Q: The target is a PKD domain-containing protein from Flavobacterium: MHNSTDTNFPKLMNYSVEYSGTGTLAEVKWNFGDGTTGAGTVVTHMYTAAGTYEAKADVTIKKEGSECTSTLKRTVTVD

The starting nanobody, numbered sequentially along its chain, is: DVQLQASGGGSVQAGGSLRLSCVASQNILDFNSMGWYRQVPGSQRERVALILDGKAYSAGSVEGRFTISRDNAKNSIYLQMNNLKPEDSAVYYCRAILGREYWGQGTQVTVSS

The predicted pose of the binder on its target:
């Protein structure tokens, strides 16, 4: 799970998930910690207020007919 | 697979205007976001405008001069660039996010004093 800010858009956060294992990254679902959600391995989110948020990514990997979902989280701050 | 076709670059004198276009290969209402970046050689790409959740945003350094818009019927976004300055000279790229990111080809904008 990766996040990065944008100096030109202070309340914008870029989020991504990378996977290099032997399975297939089937799904990524996001909770941005402000009551909003998103989907995809790359997602851009604009917060409406400055603050600190707990972002979560639910990552689903498929391998040989099986599924595993892991939750990744990060505390992020936007100005 | 999403394809983006950017166009509309060129040379213009300072104070002039250009309009960039980016046509997507599918319905742009499905996208998380679409936007414009620019890059000067030797620097990282910087975002100058985006449409996110139906709302348009411009970077502070171009606020009031650059306006992003979309035409859903043509699957296109535009960047209207007014009052151009030499420091706006760069290669401009359109970007779209639908599950993952997609980039168009760059279009050169050159502003001479």
């Amino acid at each position: 799970m990766h996040n990065s800010t944008d100096t030109n858009f202070p309340k914008l956060m870029n989020y991504s998930v990378e996977y290099s294992g032997t399975g297939t990254l089937a799904e990524v679902k996001w909770n941005f910690g402000d009551g909003t959600t998103g989907a995809g391995t790359v997602v851009t989110h604009m917060y409406t207020a400055a603050g600190t948020y707990e972002a979560k990514a639910d990552v689903t990997i498929k391998k040989e007919g099986s599924e595993c979902t892991s939750t990744l989280k990060r505390t992020v701050t936007v100005d | 697979d999403v394809q983006l076709q950017a166009s509309g670059g060129g040379s213009v004198q300072a104070g002039g205007s250009l309009r960039l276009s980016c046509v997507a290969s599918q319905n742009i209402l499905d996208f998380n976001s679409m936007g414009w970046y620019r890059q000067v050689p030797g620097s990282q790409r910087e975002r100058v405008a985006l449409i996110l959740d139906g709302k348009a945003y411009s970077a502070g350094s171009v606020e009031g001069r650059f306006t992003i818009s979309r035409d859903n019927a043509k699957n296109s976004i535009y960047l209207q660039m007014n009052n151009l300055k030499p420091e706006d000279s760069a290669v401009y790229y359109c970007r779209a996010i639908l599950g993952r990111e997609y980039w168009g080809q760059g279009t050169q904008v050159t502003v001479s004093s």

A: The structures and effects that follow all come from models, and none has been checked by experiment.

Q: How is predicted binding affected by mutating the nanobody's Leu52 to Ile?

A: Positively. This CDR2 position lies against the target's Thr44, His45 and Met46 with either residue, and the nanobody's Asn32 gains contact with target Val43. Isoleucine branches closer to the backbone, which may fit this strand better. The mutant becomes the parent sequence.

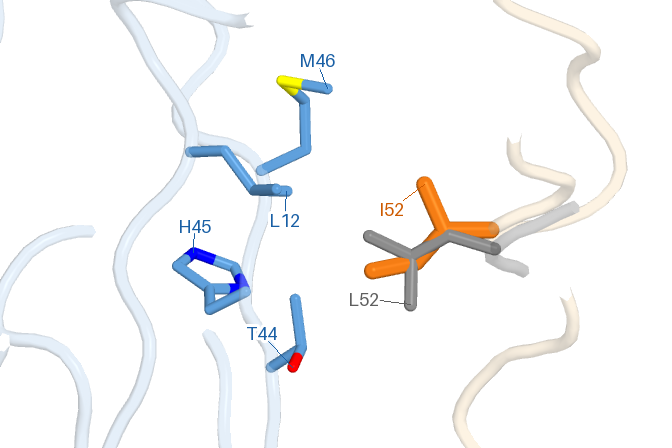
Leu52 to Ile beside target Thr44, His45 and Met46, with the old side chain gray, the new one orange and the target's residues blue. Dashes in these pictures mark polar contacts in a single prediction; the text counts only contacts that most of the models share.

Q: For Ala59 to Pro, in CDR2, which way does predicted binding move?

A: Downward. Proline still meets the target's Asn8 and Phe9, but the nanobody loses packing elsewhere: Asn32 against target Val43, and Arg47 against target Leu12. The rigid ring may shift the fit, so Ala59 stays.

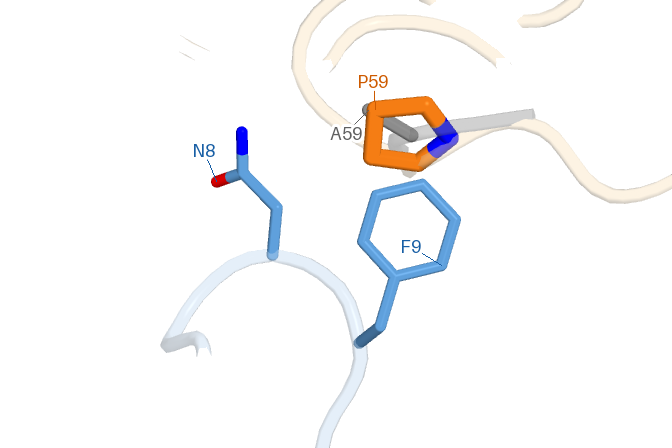
Ala59 to Pro beside target Asn8 and Phe9.

Q: Is the Gly99 to Leu mutant expected to hold the target more tightly?

A: Seemingly yes. This CDR3 glycine forms backbone hydrogen bonds with the target's Thr41 and Val42. Leucine keeps them and adds a side chain that rests on target Ala39 and Gly40, probably covering surface that glycine leaves bare. Contact with target Val43 passes from the nanobody's Asn32 to its Ile97. Leu99 joins the parent sequence.

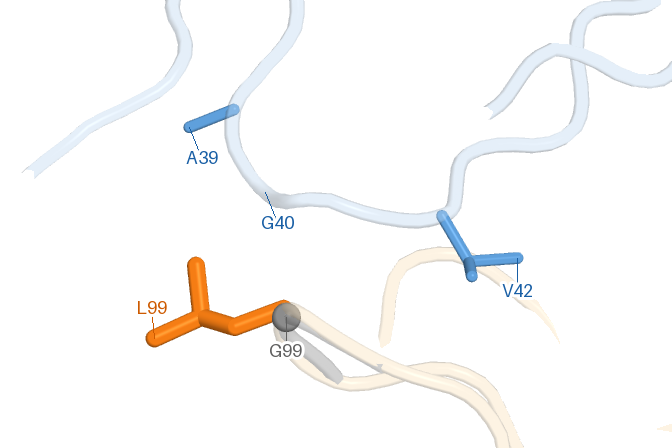
Gly99 to Leu beside target Ala39, Gly40 and Val42.

Q: What do Ile52 to Trp, Leu99 to Tyr and Glu101 to Leu together do to predicted binding?

A: They weaken it. Trp52 keeps isoleucine's partners and adds a hydrogen bond to the backbone of target Thr44, Tyr99 keeps leucine's contacts, and Leu101 settles against target Val42, which glutamate only grazes. These contacts don't explain the decline, and no single mutation can be blamed. The parent sequence stands.

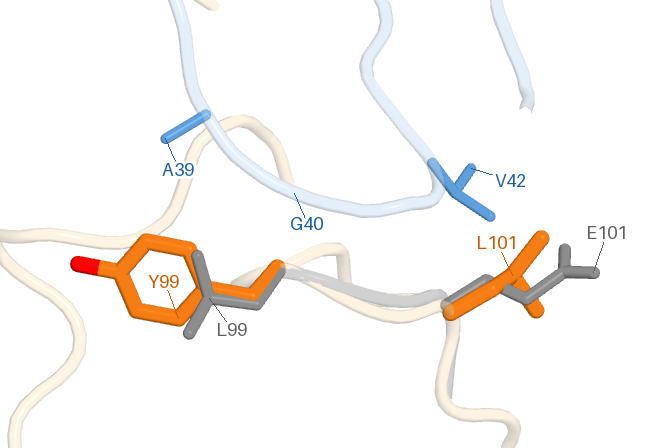
Leu99 to Tyr and Glu101 to Leu beside target Ala39, Gly40 and Val42.

Q: In which direction does Ile52 to Thr shift predicted binding?

A: Sharply downward. Threonine hydrogen-bonds to the backbone of target Thr44 but gives up the packing along Thr44, His45 and Met46. The nanobody's Ile97 and Leu99 lose packing too, though its Leu50 gains target Phe9. A small polar side chain apparently cannot replace the nonpolar coverage here, so Ile52 stays.

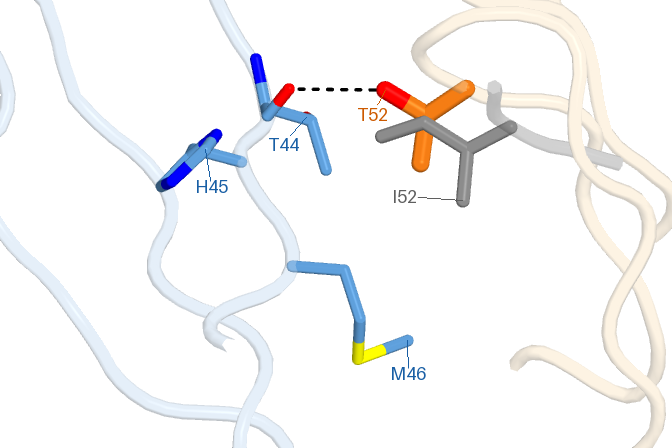
Ile52 to Thr beside target Thr44, His45 and Met46.

Q: Does combining Leu50 to Tyr, Tyr57 to Trp and Ile97 to Leu tighten the modelled grip?

A: Seemingly not; it loosens greatly, and the mutant cannot be placed reliably on the target. In the parent sequence, Leu50 touches target Leu12, Tyr57 touches Phe9 and Met46, and Ile97 touches Val42 and Val43. Two enlarged CDR2 side chains might crowd the interface, but the cause is unresolved. None is kept.

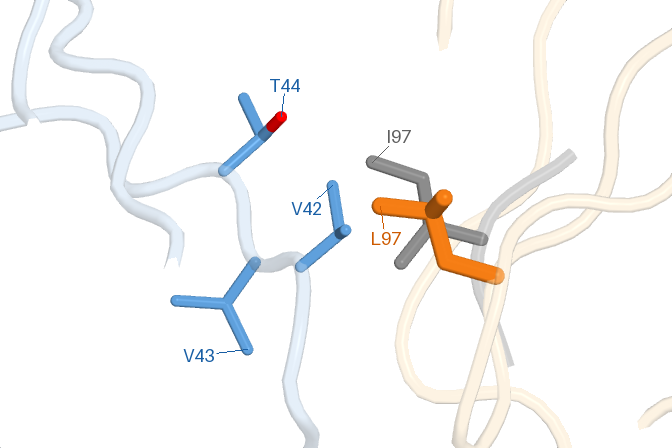
Ile97 to Leu beside target Val42, Val43 and Thr44.

Q: How does predicted binding respond to Tyr57 to Phe, Ser58 to Asn and Glu101 to Gln?

A: Very negatively. Phe57 still lies on target Phe9 and Met46, while positions 58 and 101 remain only marginally in touch with target Phe9 and Val42, respectively. The nanobody's Ile52 loses target Met46, and its Leu50 gains Phe9. Such modest changes hardly account for so large a drop. The parent sequence is retained.

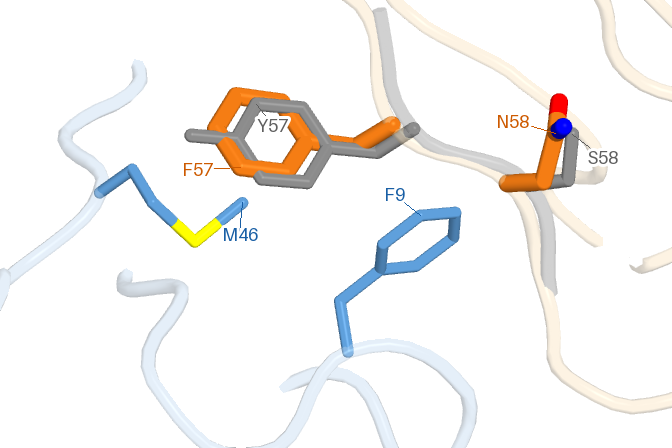
Tyr57 to Phe and Ser58 to Asn beside target Phe9 and Met46.

Q: With Tyr57 to Phe, Ala59 to Phe and Leu99 to Pro, where does predicted binding go?

A: Far downward, with no trustworthy bound arrangement. Proline lacks the amide hydrogen a backbone donates, so it could disrupt position 99's pairing with target Thr41 and Val42. Phenylalanine might also be too bulky where Ala59 meets target Asn8 and Phe9. Neither idea is tested separately, and the mutant is dropped.

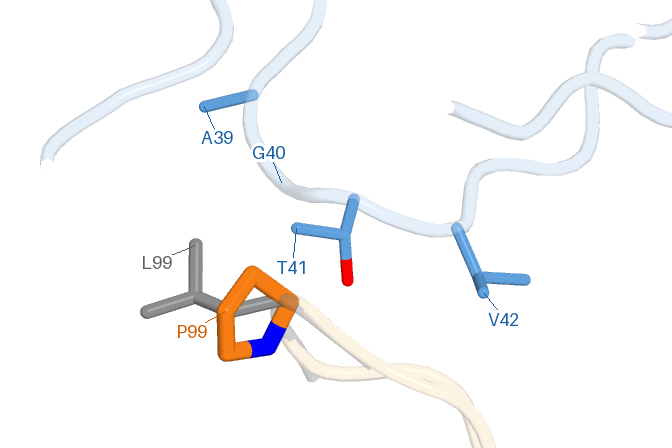
Leu99 to Pro beside target Ala39, Gly40, Thr41 and Val42, with the mutant laid onto the parent sequence's pose.

Q: Is the Arg100 to Asn mutant predicted to hold on more firmly?

A: Seemingly not; its grip stays similar. Both side chains at this CDR3 position only brush the target's Thr41 and Val42, suggesting that the positive charge contributes little. The parent sequence keeps Arg100.

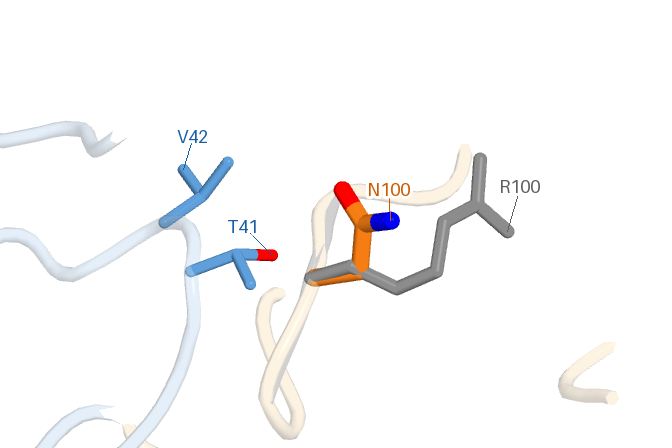
Arg100 to Asn beside target Thr41 and Val42.

Q: How is predicted binding affected by Tyr57 to Phe alone?

A: It isn't, really. The ring still rests on target Phe9 and Met46, so the hydroxyl looks dispensable. The steep losses in the two combinations containing Phe57 therefore seem to require their other mutations. Tyr57 remains.

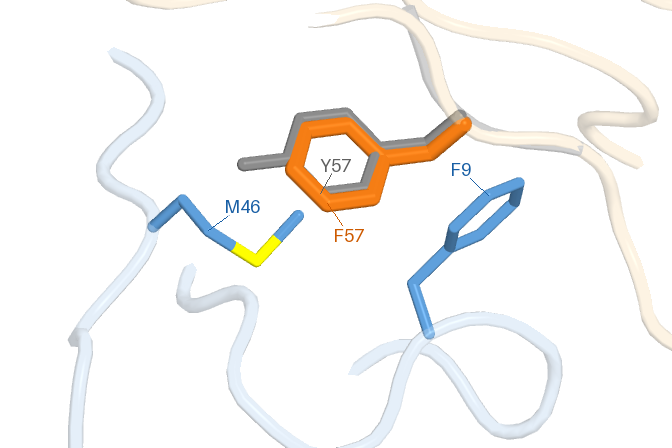
Tyr57 to Phe beside target Phe9 and Met46.

Q: Does Leu98 to Phe move predicted binding up or down?

A: Neither, to any real extent. This CDR3 position has no lasting contact with the target before or after. Neighboring Leu99 loses its backbone hydrogen bond to target Val42, at no evident cost. The parent sequence is unchanged.

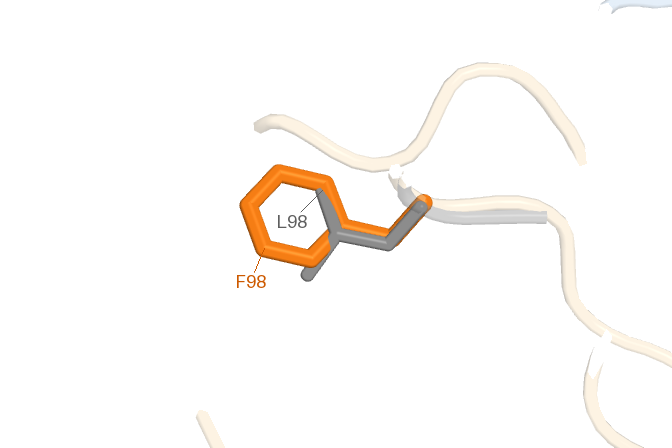
Leu98 to Phe, with no target residue near enough to draw.

Q: Is a tighter hold expected from Asn32 to Leu, in CDR1?

A: No, a much looser one. Asparagine hydrogen-bonds to the backbone of target Thr44, which leucine's side chain cannot do; it merely skims target Ala39. The nanobody's Ile52, Ile97 and Leu99 each lose a contact as well, though Leu50 gains target Phe9. That hydrogen bond may position the surrounding loops, and Asn32 stays.

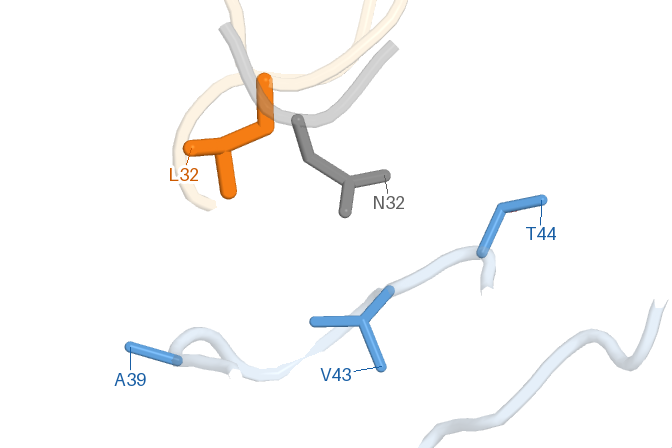
Asn32 to Leu beside target Ala39, Val43 and Thr44.

Q: What is the predicted effect on binding of Arg95 to Asn, Leu98 to Phe and Arg100 to Asn together?

A: A positive one. Arg95 grazes target Asn14, Val42 and Thr44, whereas Asn95 makes no persistent contact. Phe98 stays clear of the target, and Asn100 remains peripheral. Elsewhere, the nanobody's Glu101 gains packing on target Val42 and Leu50 on Phe9, while Ile97 loses Val43.

Removing the long, charged Arg95 may let CDR3 settle differently. The other two mutations are neutral individually, but Asn95 is not tried alone, so the gain belongs to the combination. All three enter the parent sequence.

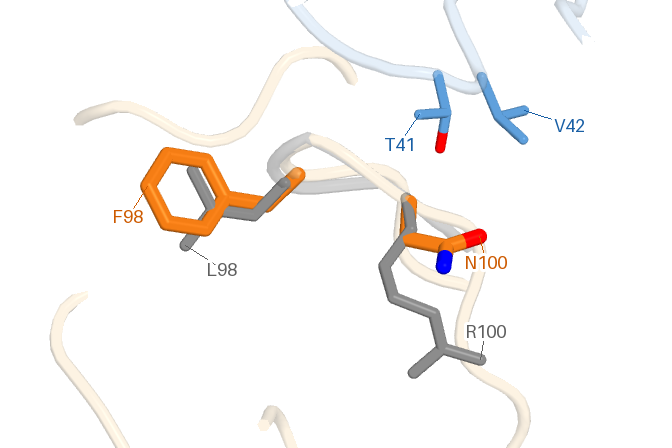
Arg100 to Asn and Leu98 to Phe, with target Thr41 and Val42.

Q: Which way does Ser58 to Leu take predicted binding?

A: There is no directional change. Like serine, leucine at this CDR2 position scarcely reaches target Phe9, so the extra nonpolar bulk seems to find nothing to cover. Ser58 is kept.

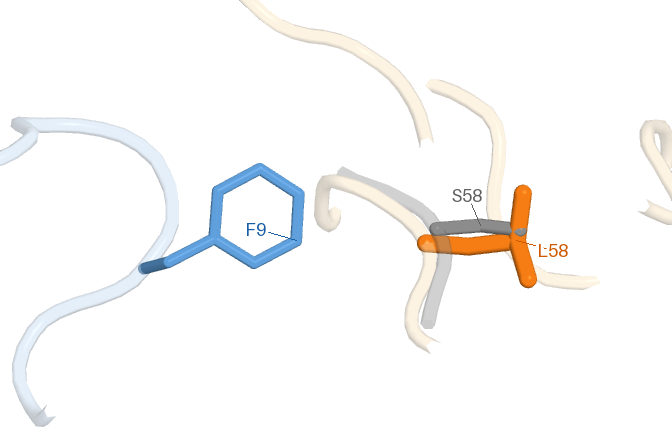
Ser58 to Leu beside target Phe9.

Q: Does the Asn32 to Phe mutant grip more tightly in the model?

A: Seemingly not; its grip weakens greatly. The hydrogen bond to target Thr44 and the packing on Val43 both disappear, leaving a glancing contact with Ala39. The nanobody's Ile52 also loses target Met46. Two nonpolar replacements now point to a need for a compact hydrogen-bonding residue, so Asn32 remains.

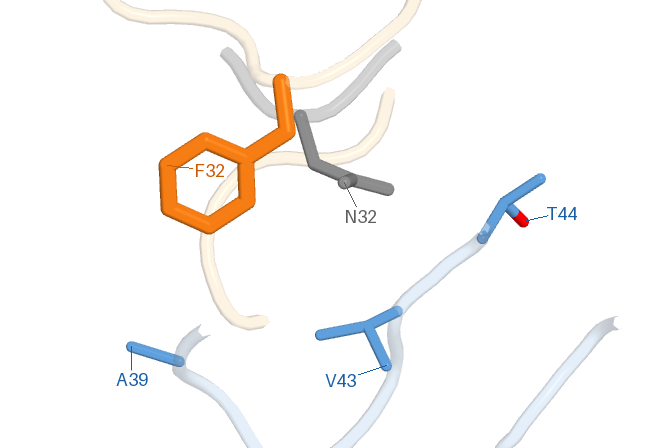
Asn32 to Phe beside target Ala39, Val43 and Thr44.

Q: How does Tyr57 to Asn affect predicted binding?

A: Hardly at all. Asparagine keeps contact with target Phe9 but no longer reaches Met46. Even the aromatic ring appears optional here, perhaps because the nanobody's Ile52 also covers Met46. With nothing gained, Tyr57 stays.

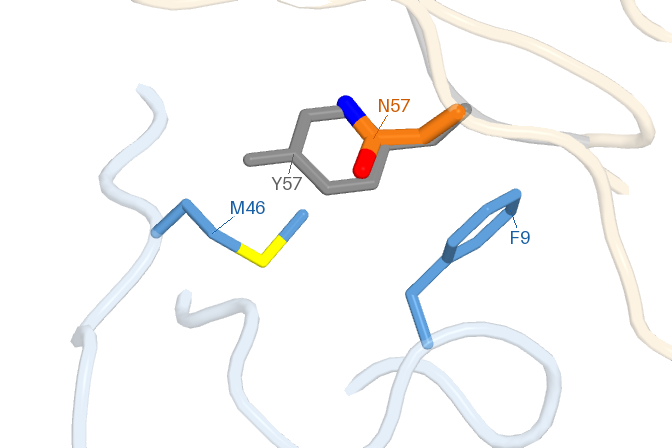
Tyr57 to Asn beside target Phe9 and Met46.

Q: For Ile97 to Val, what is the direction of any change in predicted binding?

A: There is essentially none. The smaller CDR3 side chain keeps target Val42 and adds Val43, while the nanobody's Asn32 gains packing on target Thr44. Either branched, nonpolar residue seems adequate, and the parent sequence keeps Ile97.

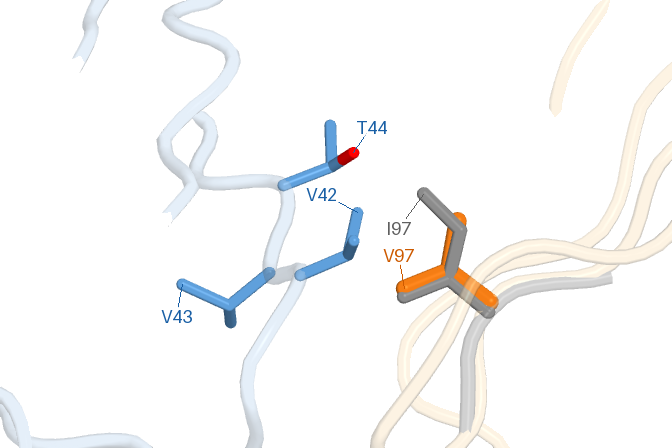
Ile97 to Val beside target Val42, Val43 and Thr44.

Q: Which design comes out best overall?

A: The one carrying Leu52 to Ile, Arg95 to Asn, Leu98 to Phe, Gly99 to Leu and Arg100 to Asn. It is predicted to bind far better than the start, with a confidently modelled interface.

Its sequence is: DVQLQASGGGSVQAGGSLRLSCVASQNILDFNSMGWYRQVPGSQRERVALIIDGKAYSAGSVEGRFTISRDNAKNSIYLQMNNLKPEDSAVYYCNAIFLNEYWGQGTQVTVSS

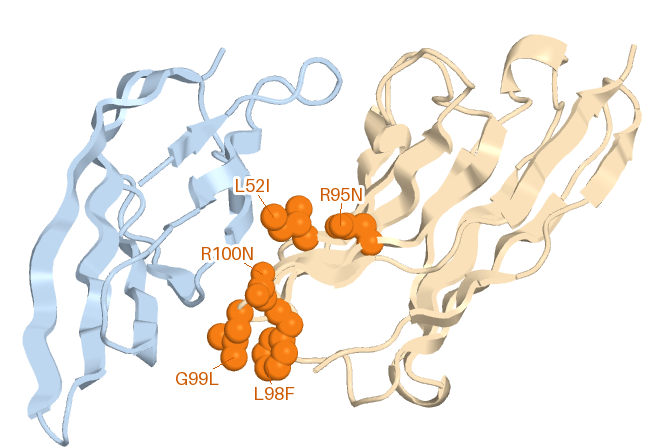
The final complex, with the target pale blue, the nanobody pale orange and side chains that differ from the start as orange spheres.

Q: What does this target want from a binder?

A: The predictions favor backbone hydrogen bonds and nonpolar packing along the target's Ala39 to Met46 stretch. On the nanobody, that means Asn32 bonding to target Thr44, isoleucine at 52 covering Thr44 to Met46, and isoleucine or valine at 97 against Val42. Leucine at 99 covers target Ala39 and Gly40 while its backbone pairs with Thr41 and Val42.

A second patch involves the nanobody's Leu50 on target Phe9 and Leu12, and Ala59 on Asn8 and Phe9. Framework residues Glu46 and Arg47 hydrogen-bond to target Asn8, and Arg47 forms a salt bridge with Asp6, though neither is varied. Nanobody positions 57, 58, 98 and 100 tolerate the single mutations tried, and Asn95 is favored in combination with Phe98 and Asn100.

The predictions argue against large nonpolar residues at 32, threonine at 52 and proline at 59. Proline at 99 and bulkier aromatics in CDR2 are suspect, but only on evidence from combined mutations. Added contacts alone do not guarantee better predicted binding.